A minibinder for a RelE family toxin

Our target is the toxin component of a bacterial toxin-antitoxin system, from the RelE family.

Target sequence: MIQSFGDRETERLSAREPVPSLDPRIARVALRKLRQIDAACRLEDLRIPPGNRLELLRVDRAGQYSIRINDQWRICFKWGDAGPEGVEIVDYH

Starting minibinder: DREEYLKELGKLFEKQKKKIVKAALKGEGKRRSIKFLLLVVEEMPEEGKSSAEDFVKKSKEELAQ

Here is the predicted structure of the unmutated complex.
């Protein structure tokens, strides 16, 4: 269960509120991925489906994981003892 | 490829279903695991959704309790 968000826009989207700065197609996929993150009981669950490309991040986001929305957008988060924390939609280009 | 993707997805899906049976015999953990798998089914191509039809029906009944 998501414990916290890394920014306000991700929090709004997770609450099904409008986020005008996001392409509606990106927002739709992101919401589905956020629901998957919220429902996951274990980090390993997020390897399903494999298109998530669950990845441990390095350097700027060391200690965080990401799952893929598309070639440009990812959702980044930490996996704490109580579940995902600092969940944030990030523009990776 | 699509065939390889569907094969791997099916394998991971069945592994997750077994984890539900083994570990999720208690309330909220079971419900969350079921919700997760329903979200995975939503991403499947139609062929995968057809194969998961019984699971989806039983899962929705379980969640309605």
């Amino acid at each position: 269960m998501i414990q916290s968000f890394g920014d306000r826009e991700t929090e709004r989207l997770s609450a099904r509120e409008p986020v005008p700065s996001l392409d509606p197609r990106i927002a739709r996929v992101a919401l589905r991925k956020l629901r998957q993150i919220d429902a996951a009981c274990r980090l390993e669950d997020l390897r399903i489906p494999p298109g998530n490309r669950l990845e441990l991040l390095r350097v700027d986001r060391a200690g965080q994981y990401s799952i893929r929305i598309n070639d440009q957008w990812r959702i980044c988060f930490k996996w704490g003892d109580a579940g995902p924390e600092g969940v944030e939609i990030v523009d990776y280009h | 490829d699509r065939e390889e993707y569907l094969k791997e997805l099916g394998k991971l899906f069945e592994k997750q279903k077994k984890k539900i049976v083994k570990a999720a015999l208690k309330g909220e953990g079971k419900r969350r695991s079921i919700k997760f798998l329903l979200l995975v089914v939503e991403e499947m191509p139609e062929e995968g959704k057809s194969s998961a039809e019984d699971f989806v029906k039983k899962s929705k009944e379980e969640l309605a309790q």

Every structure and effect described here is a model's prediction, and none has been tested in the laboratory.

We begin with Y5V, in the binder's first helix, where the tyrosine rests against target P50. This mutant scores below the starting sequence, which remains our working design. It has no reliable placement on the target, so we can only infer that valine is too short to replace an aromatic ring lying against proline.

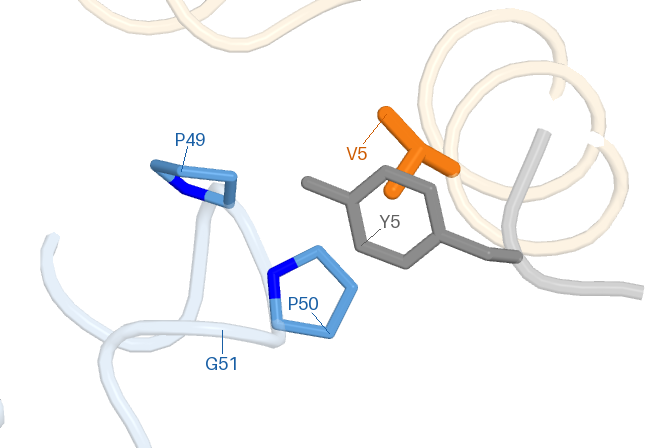
Y5V is overlaid on the earlier pose, with the old side chain in gray, the new one in orange, and target P49, P50 and G51 in blue. Only one of the repeated predictions is pictured each time, with dashes for its possible hydrogen bonds; only those that persist from model to model count as bonds in the text.

Next we pair K19R with F36I. Binder K19, in the first helix, forms a salt bridge with target D45, while F36, in the second, sits among target Q36, A39, A40, D45, L46 and I48. The pair is expected to reduce affinity, and the binding geometry becomes uncertain. Arginine keeps the charge, so the likelier cause is that isoleucine cannot fill the ring's place, but neither substitution is tested alone.

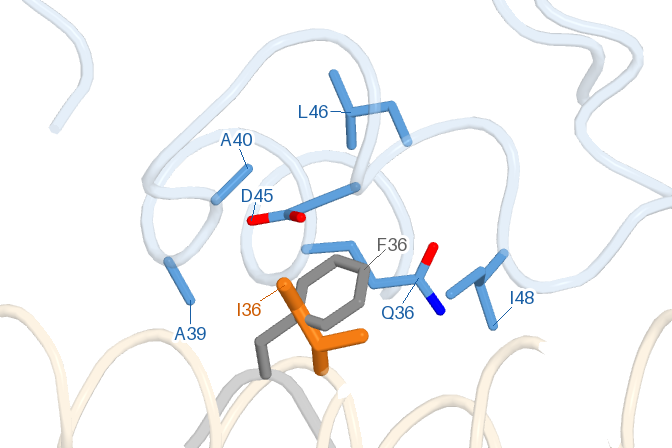
F36I is overlaid on the earlier pose among target Q36, A39, A40, D45, L46 and I48.

Now consider R32G. This arginine in the binder's second helix hydrogen bonds to the backbone of target D38 and A40 and leans on C41. The mutant is predicted to bind more weakly, with no dependable pose. Glycine has no side chain to donate those hydrogen bonds, and it may also loosen the helix.

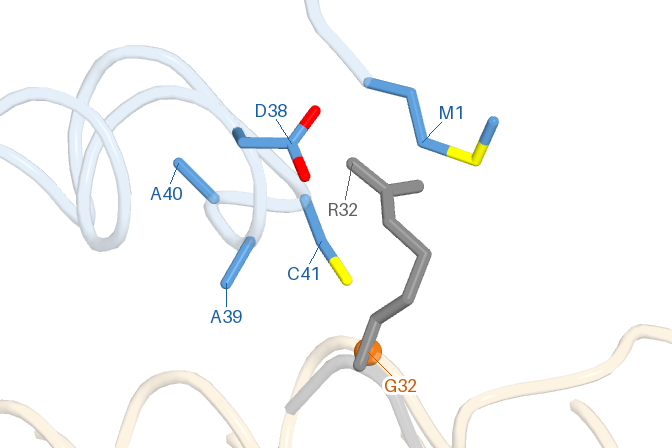
R32G is shown with target M1, D38, A39, A40 and C41.

Farther along that helix we have E43Q. The binder's glutamate forms a salt bridge with target K33, hydrogen bonds to Q36, and touches the target's R32 and P49. The substitution is predicted to destabilize the complex, and its contacts cannot be assigned with confidence. Glutamine has nearly the same shape and can still hydrogen bond, which suggests that the negative charge matters beside this basic patch.

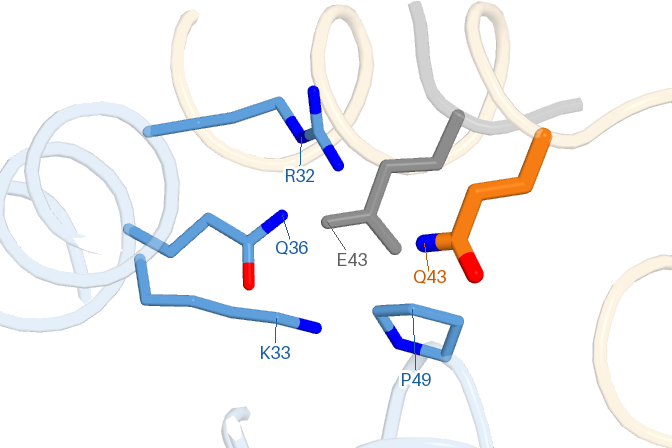
E43Q is overlaid on the earlier pose beside target R32, K33, Q36 and P49.

R32A returns us to the binder arginine that reaches the backbone of target D38 and A40. This mutant scores below the working design and finds no convincing position on the target. Alanine favors helices, so flexibility alone is unlikely to explain the glycine result. The loss of the arginine side chain fits both.

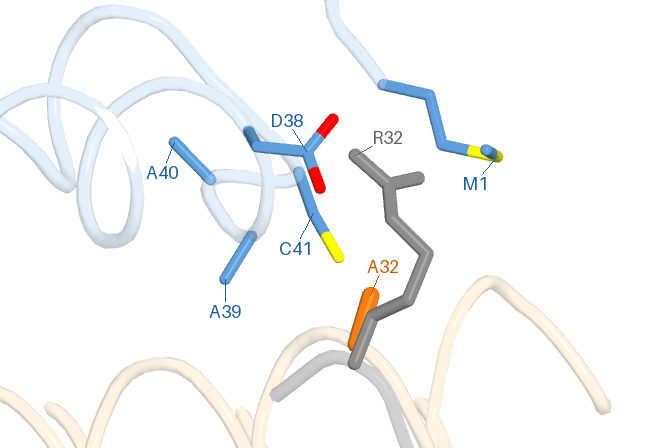
R32A is shown near target D38, A40 and C41.

With L39Y, we change a second-helix leucine that lies against target R35 and Q36. The substitution is expected to reduce affinity. We have no trustworthy pose to inspect, but a large, rigid ring may fit poorly where leucine nestles against these long polar side chains.

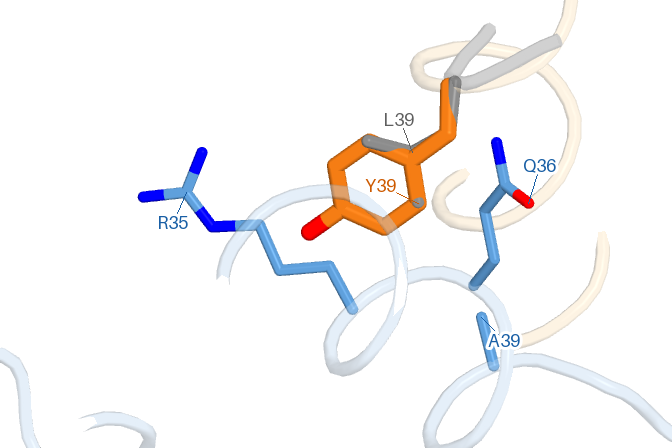
L39Y is shown with target R35, Q36 and A39.

G48L takes us to the binder's third helix, where the glycine makes no lasting contact with the target. The mutant is predicted to bind far more tightly and becomes the working design. The leucine makes no lasting contact either, although binder E8 now touches target P50. That hardly explains so large a gain. Plausibly, leucine steadies the helix or improves packing within the binder, helping to hold the binding face in shape.

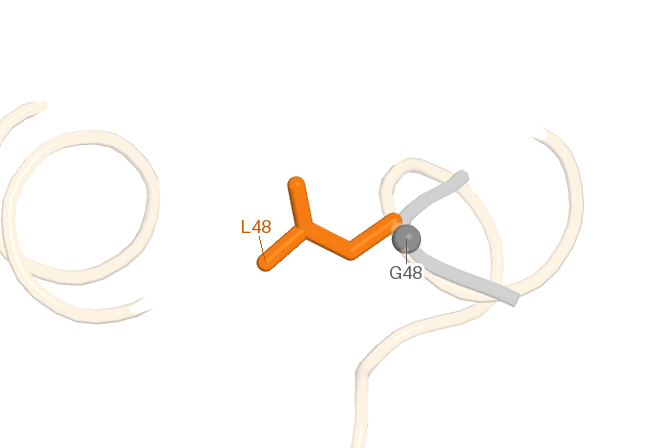
G48L is shown with no target residue close enough to draw.

On that background we make L9E and Q16E, both in the first helix. Binder L9 touches target P49 and P50 at this stage, and Q16 hydrogen bonds to target D45 and rests on I48. The pair is expected to enhance affinity, and we carry both forward. E9 keeps the contact with P50, and E16 keeps I48 but loses the hydrogen bond. Elsewhere, binder I20 meets target D45 and binder A23 meets target R42. Binder Y5 and E8 leave P50, and K19 no longer sits close to the like charge of R42. The helix seems to settle differently, though this mutant alone cannot tell us which substitution is responsible.

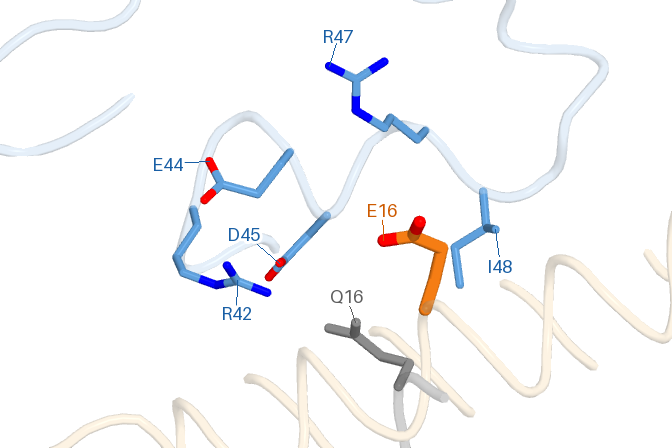
Q16E is shown with target R42, E44, D45, R47 and I48.

Now we combine L39E and E43H. Binder L39 lies against target R35 and Q36, while E43 pairs with target K33, hydrogen bonds to Q36 and touches P49. The mutant scores far below the working design, without a credible bound arrangement. Losing the charge at position 43 probably hurts, as it seems to with glutamine, and losing the hydrophobic leucine may add to the cost. We cannot separate the two.

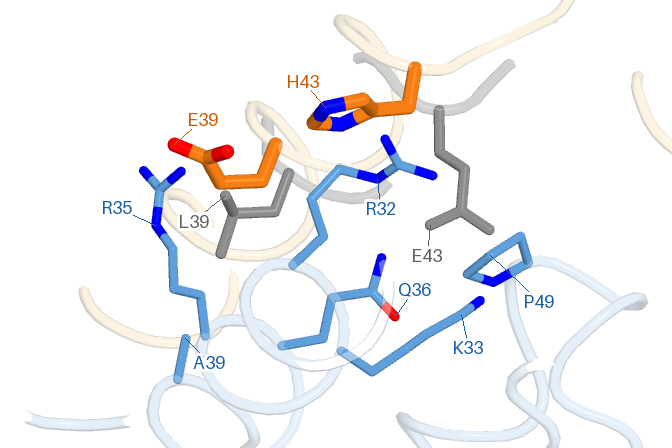
L39E and E43H are overlaid on the earlier pose near target R32, K33, R35, Q36 and P49.

E9L restores the original leucine where the binder's glutamate touches target P50. Predicted affinity is essentially unchanged, so we keep E9. Leucine touches the same proline, and either side chain apparently serves. Because this mutant retains Q16E, it also points to that substitution as the source of the pair's gain, perhaps because a negative charge suits the nearby target R42 and R47.

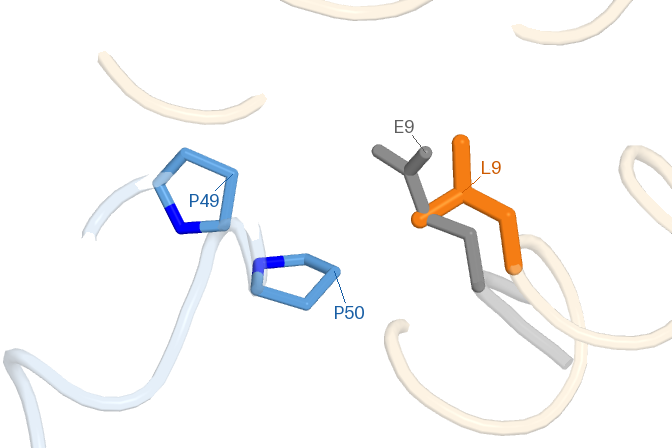
E9L is shown beside target P49 and P50.

In K19W, we replace a first-helix lysine that now only grazes target R42. The substitution is predicted to destabilize the complex severely. Tryptophan finds no steady partner on the target, and binder R32 loses a contact with target M1. These small changes do not account for the size of the effect, though the bulky ring might disturb how the binder sits.

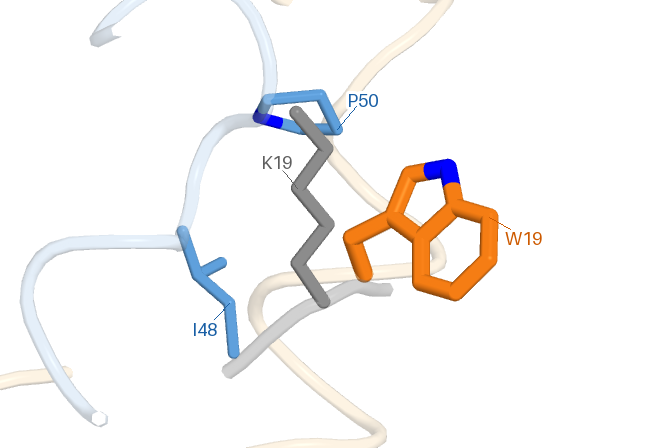
K19W is shown with target I48 and P50, with the earlier binder overlaid on the new pose.

F13E changes another first-helix residue, a phenylalanine that just brushes target I48. This mutant is predicted to bind much more weakly, and its placement is unresolved. The ring may support the binder's own core at the edge of the interface, where burying a charge would be costly. A light contact with the target need not mean that a residue is free to change.

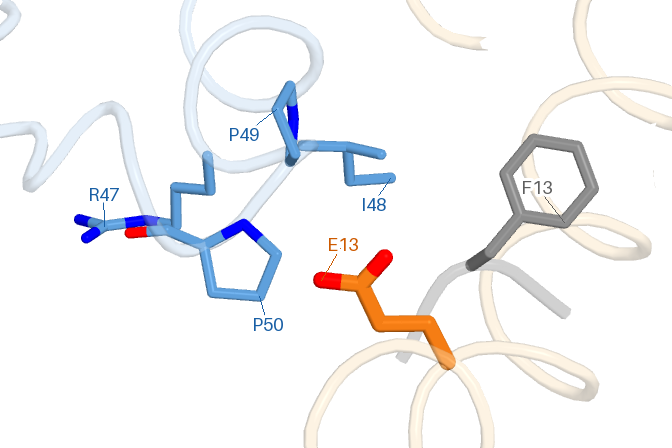
F13E is shown with target R47, I48, P49 and P50.

One helical turn along, K17G removes a binder lysine that has no consistent contact with the target. It is expected to enhance affinity greatly, and it joins the working design. The glycine makes only a glancing contact with target I48, so the contacts leave the gain unexplained. Glycine usually weakens a helix, but here removing a long, positive side chain may allow a closer fit to an arginine-rich surface.

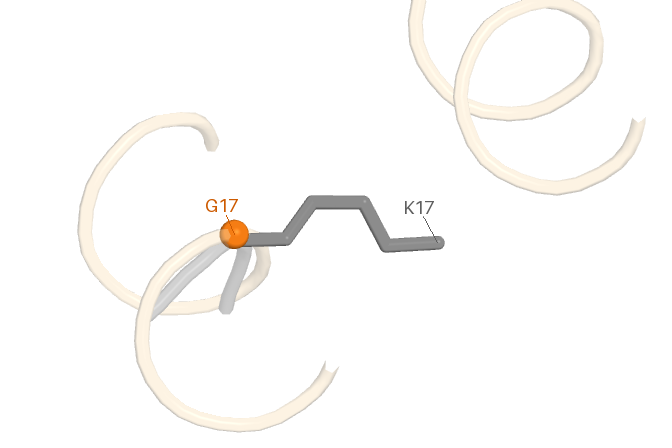
K17G is shown with no target residue within drawing range.

L39M revisits the binder leucine lying against target R35 and Q36. The mutant scores about level with the working design, and leucine stays. Methionine keeps those contacts and reaches target A39, while binder K35 loses its own contact with A39. Alongside the tyrosine and glutamate mutants, this suggests that the site suits a nonpolar side chain of moderate size.

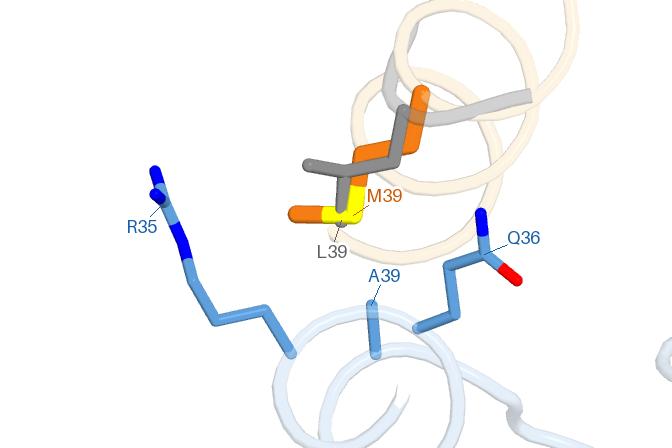
L39M is shown with target R35, Q36 and A39.

Next is E42Q, at a second-helix glutamate that lightly touches target R35. Predicted binding is about the same, and we retain the glutamate. Glutamine has no persistent contact with the target, so the original one probably contributes little.

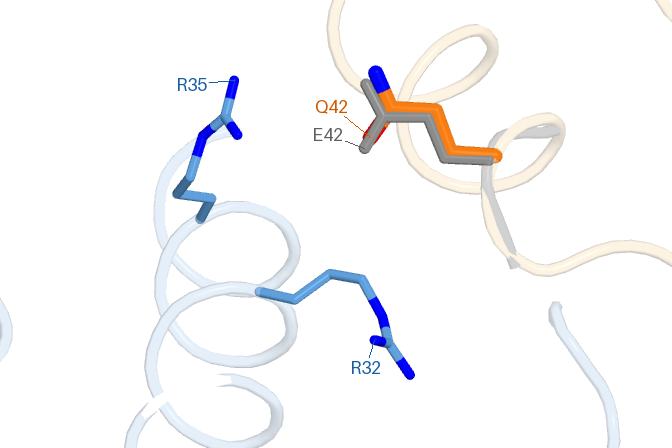
E42Q is shown near target R32 and R35.

E42R reverses the charge of that same binder glutamate at the fringe of target R35. Affinity is expected to stay much as it is, and the working design is unchanged. The new arginine lies near the positive charge of R35 without an evident penalty. This position is presumably exposed enough for water to screen the repulsion, whereas its neighbor E43 appears sensitive to charge.

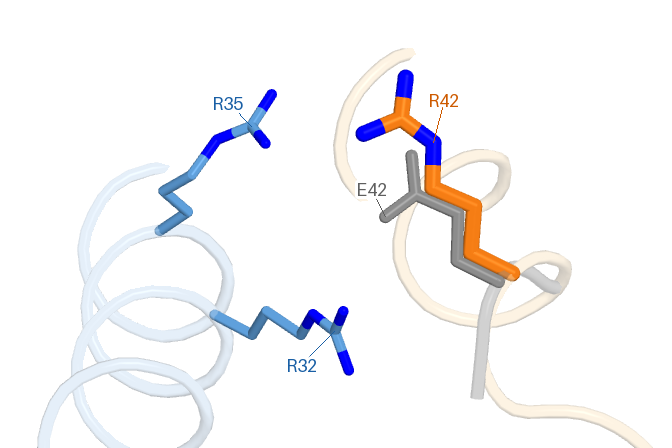
E42R is shown near target R32 and R35.

We now take L12F together with R32Y. Binder L12, in the first helix, rests on target I48 and P50, and binder R32 hydrogen bonds to the backbone of target D38 and A40 while touching C41. The pair is expected to reduce affinity sharply, and no clear pose emerges. Tyrosine cannot reproduce arginine's hydrogen bonding, and phenylalanine may crowd the target's loop. Either or both could be responsible.

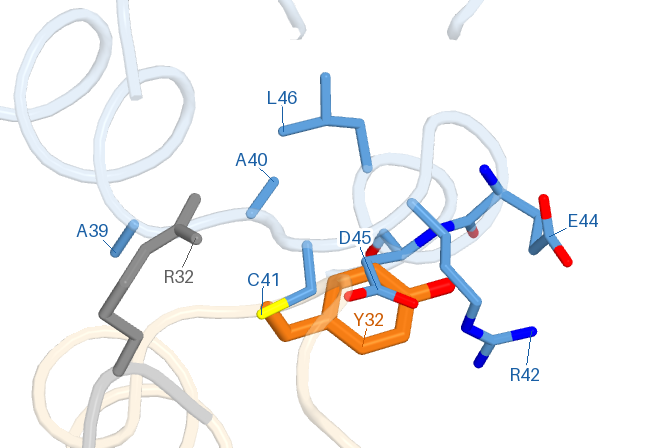
R32Y is overlaid on the earlier pose near target A39, A40, C41, R42 and D45.

Another pairing is R32K with M44F. The binder's arginine holds the target backbone at D38 and A40, while M44, in a binder loop, has no regular contact with the target. The mutant is predicted to bind more weakly. Lysine touches target A39 and C41 but makes neither backbone hydrogen bond, and F44 finds no steady contact. Positive charge alone seems insufficient at position 32, although M44F may share the blame.

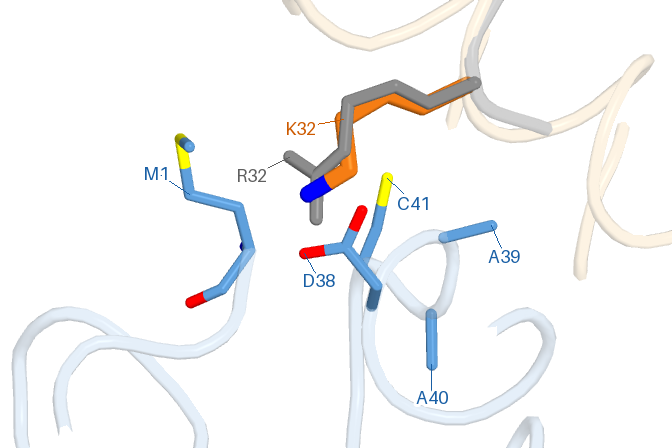
R32K is shown with target M1, D38, A39, A40 and C41.

A23V enlarges a first-helix alanine that sits against target R42. The mutant scores on a par with the working design, so we keep alanine. Valine touches the same arginine, suggesting that there is room for a little more bulk but no reward for it.

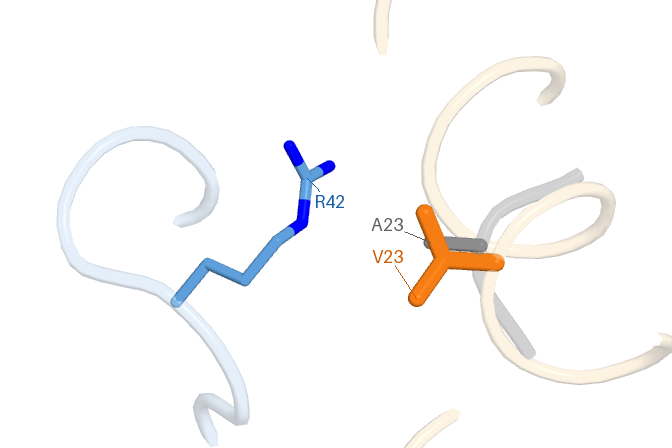
A23V is shown beside target R42.

The best design overall therefore carries L9E, Q16E, K17G and G48L, and it is predicted to bind far more tightly than the start, with a confidently modelled interface.

Final sequence: DREEYLKEEGKLFEKEGKKIVKAALKGEGKRRSIKFLLLVVEEMPEELKSSAEDFVKKSKEELAQ

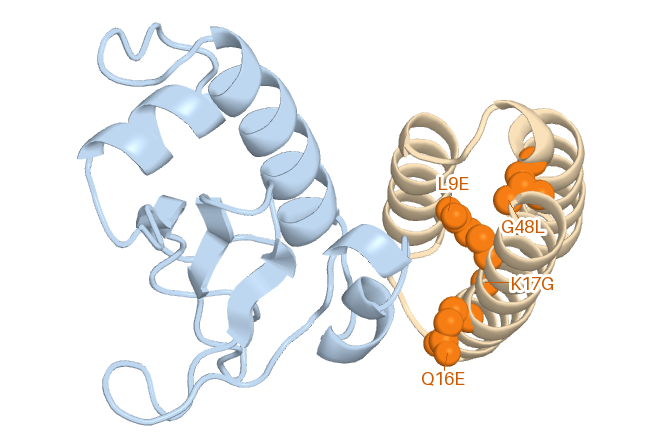
The whole final complex is shown with the target in pale blue, the binder in pale orange, and the side chains that differ from the start as orange spheres.

So what does this target want from a binder? The predictions favor a hydrophobic center built around target I48. Binder F36 lies between that residue and the target's Q36 to A40 stretch, with binder L12, F13 and V40 also gathered around I48. Beside them, binder position 39 suits leucine or methionine. Polar anchors flank this center: an arginine at binder position 32 for the backbone of target D38 and A40, and a glutamate at 43, which in the final model forms salt bridges with target R32 and K33 and a hydrogen bond to Q36.

The predictions also favor glutamate at binder position 16, glycine at 17 and leucine at 48. The latter two bring large gains with little or no target contact, so the binder's own shape probably matters a good deal. Binder positions 9, 23 and 42 tolerate the alternatives tried. The changes to avoid in the binder are replacing R32, neutralizing E43, putting a negative charge at 13, and placing a large aromatic ring at 19 or 39. Valine at position 5 is disfavored in the starting design, and F36 is best kept, though the evidence there comes from its contacts and a double mutant.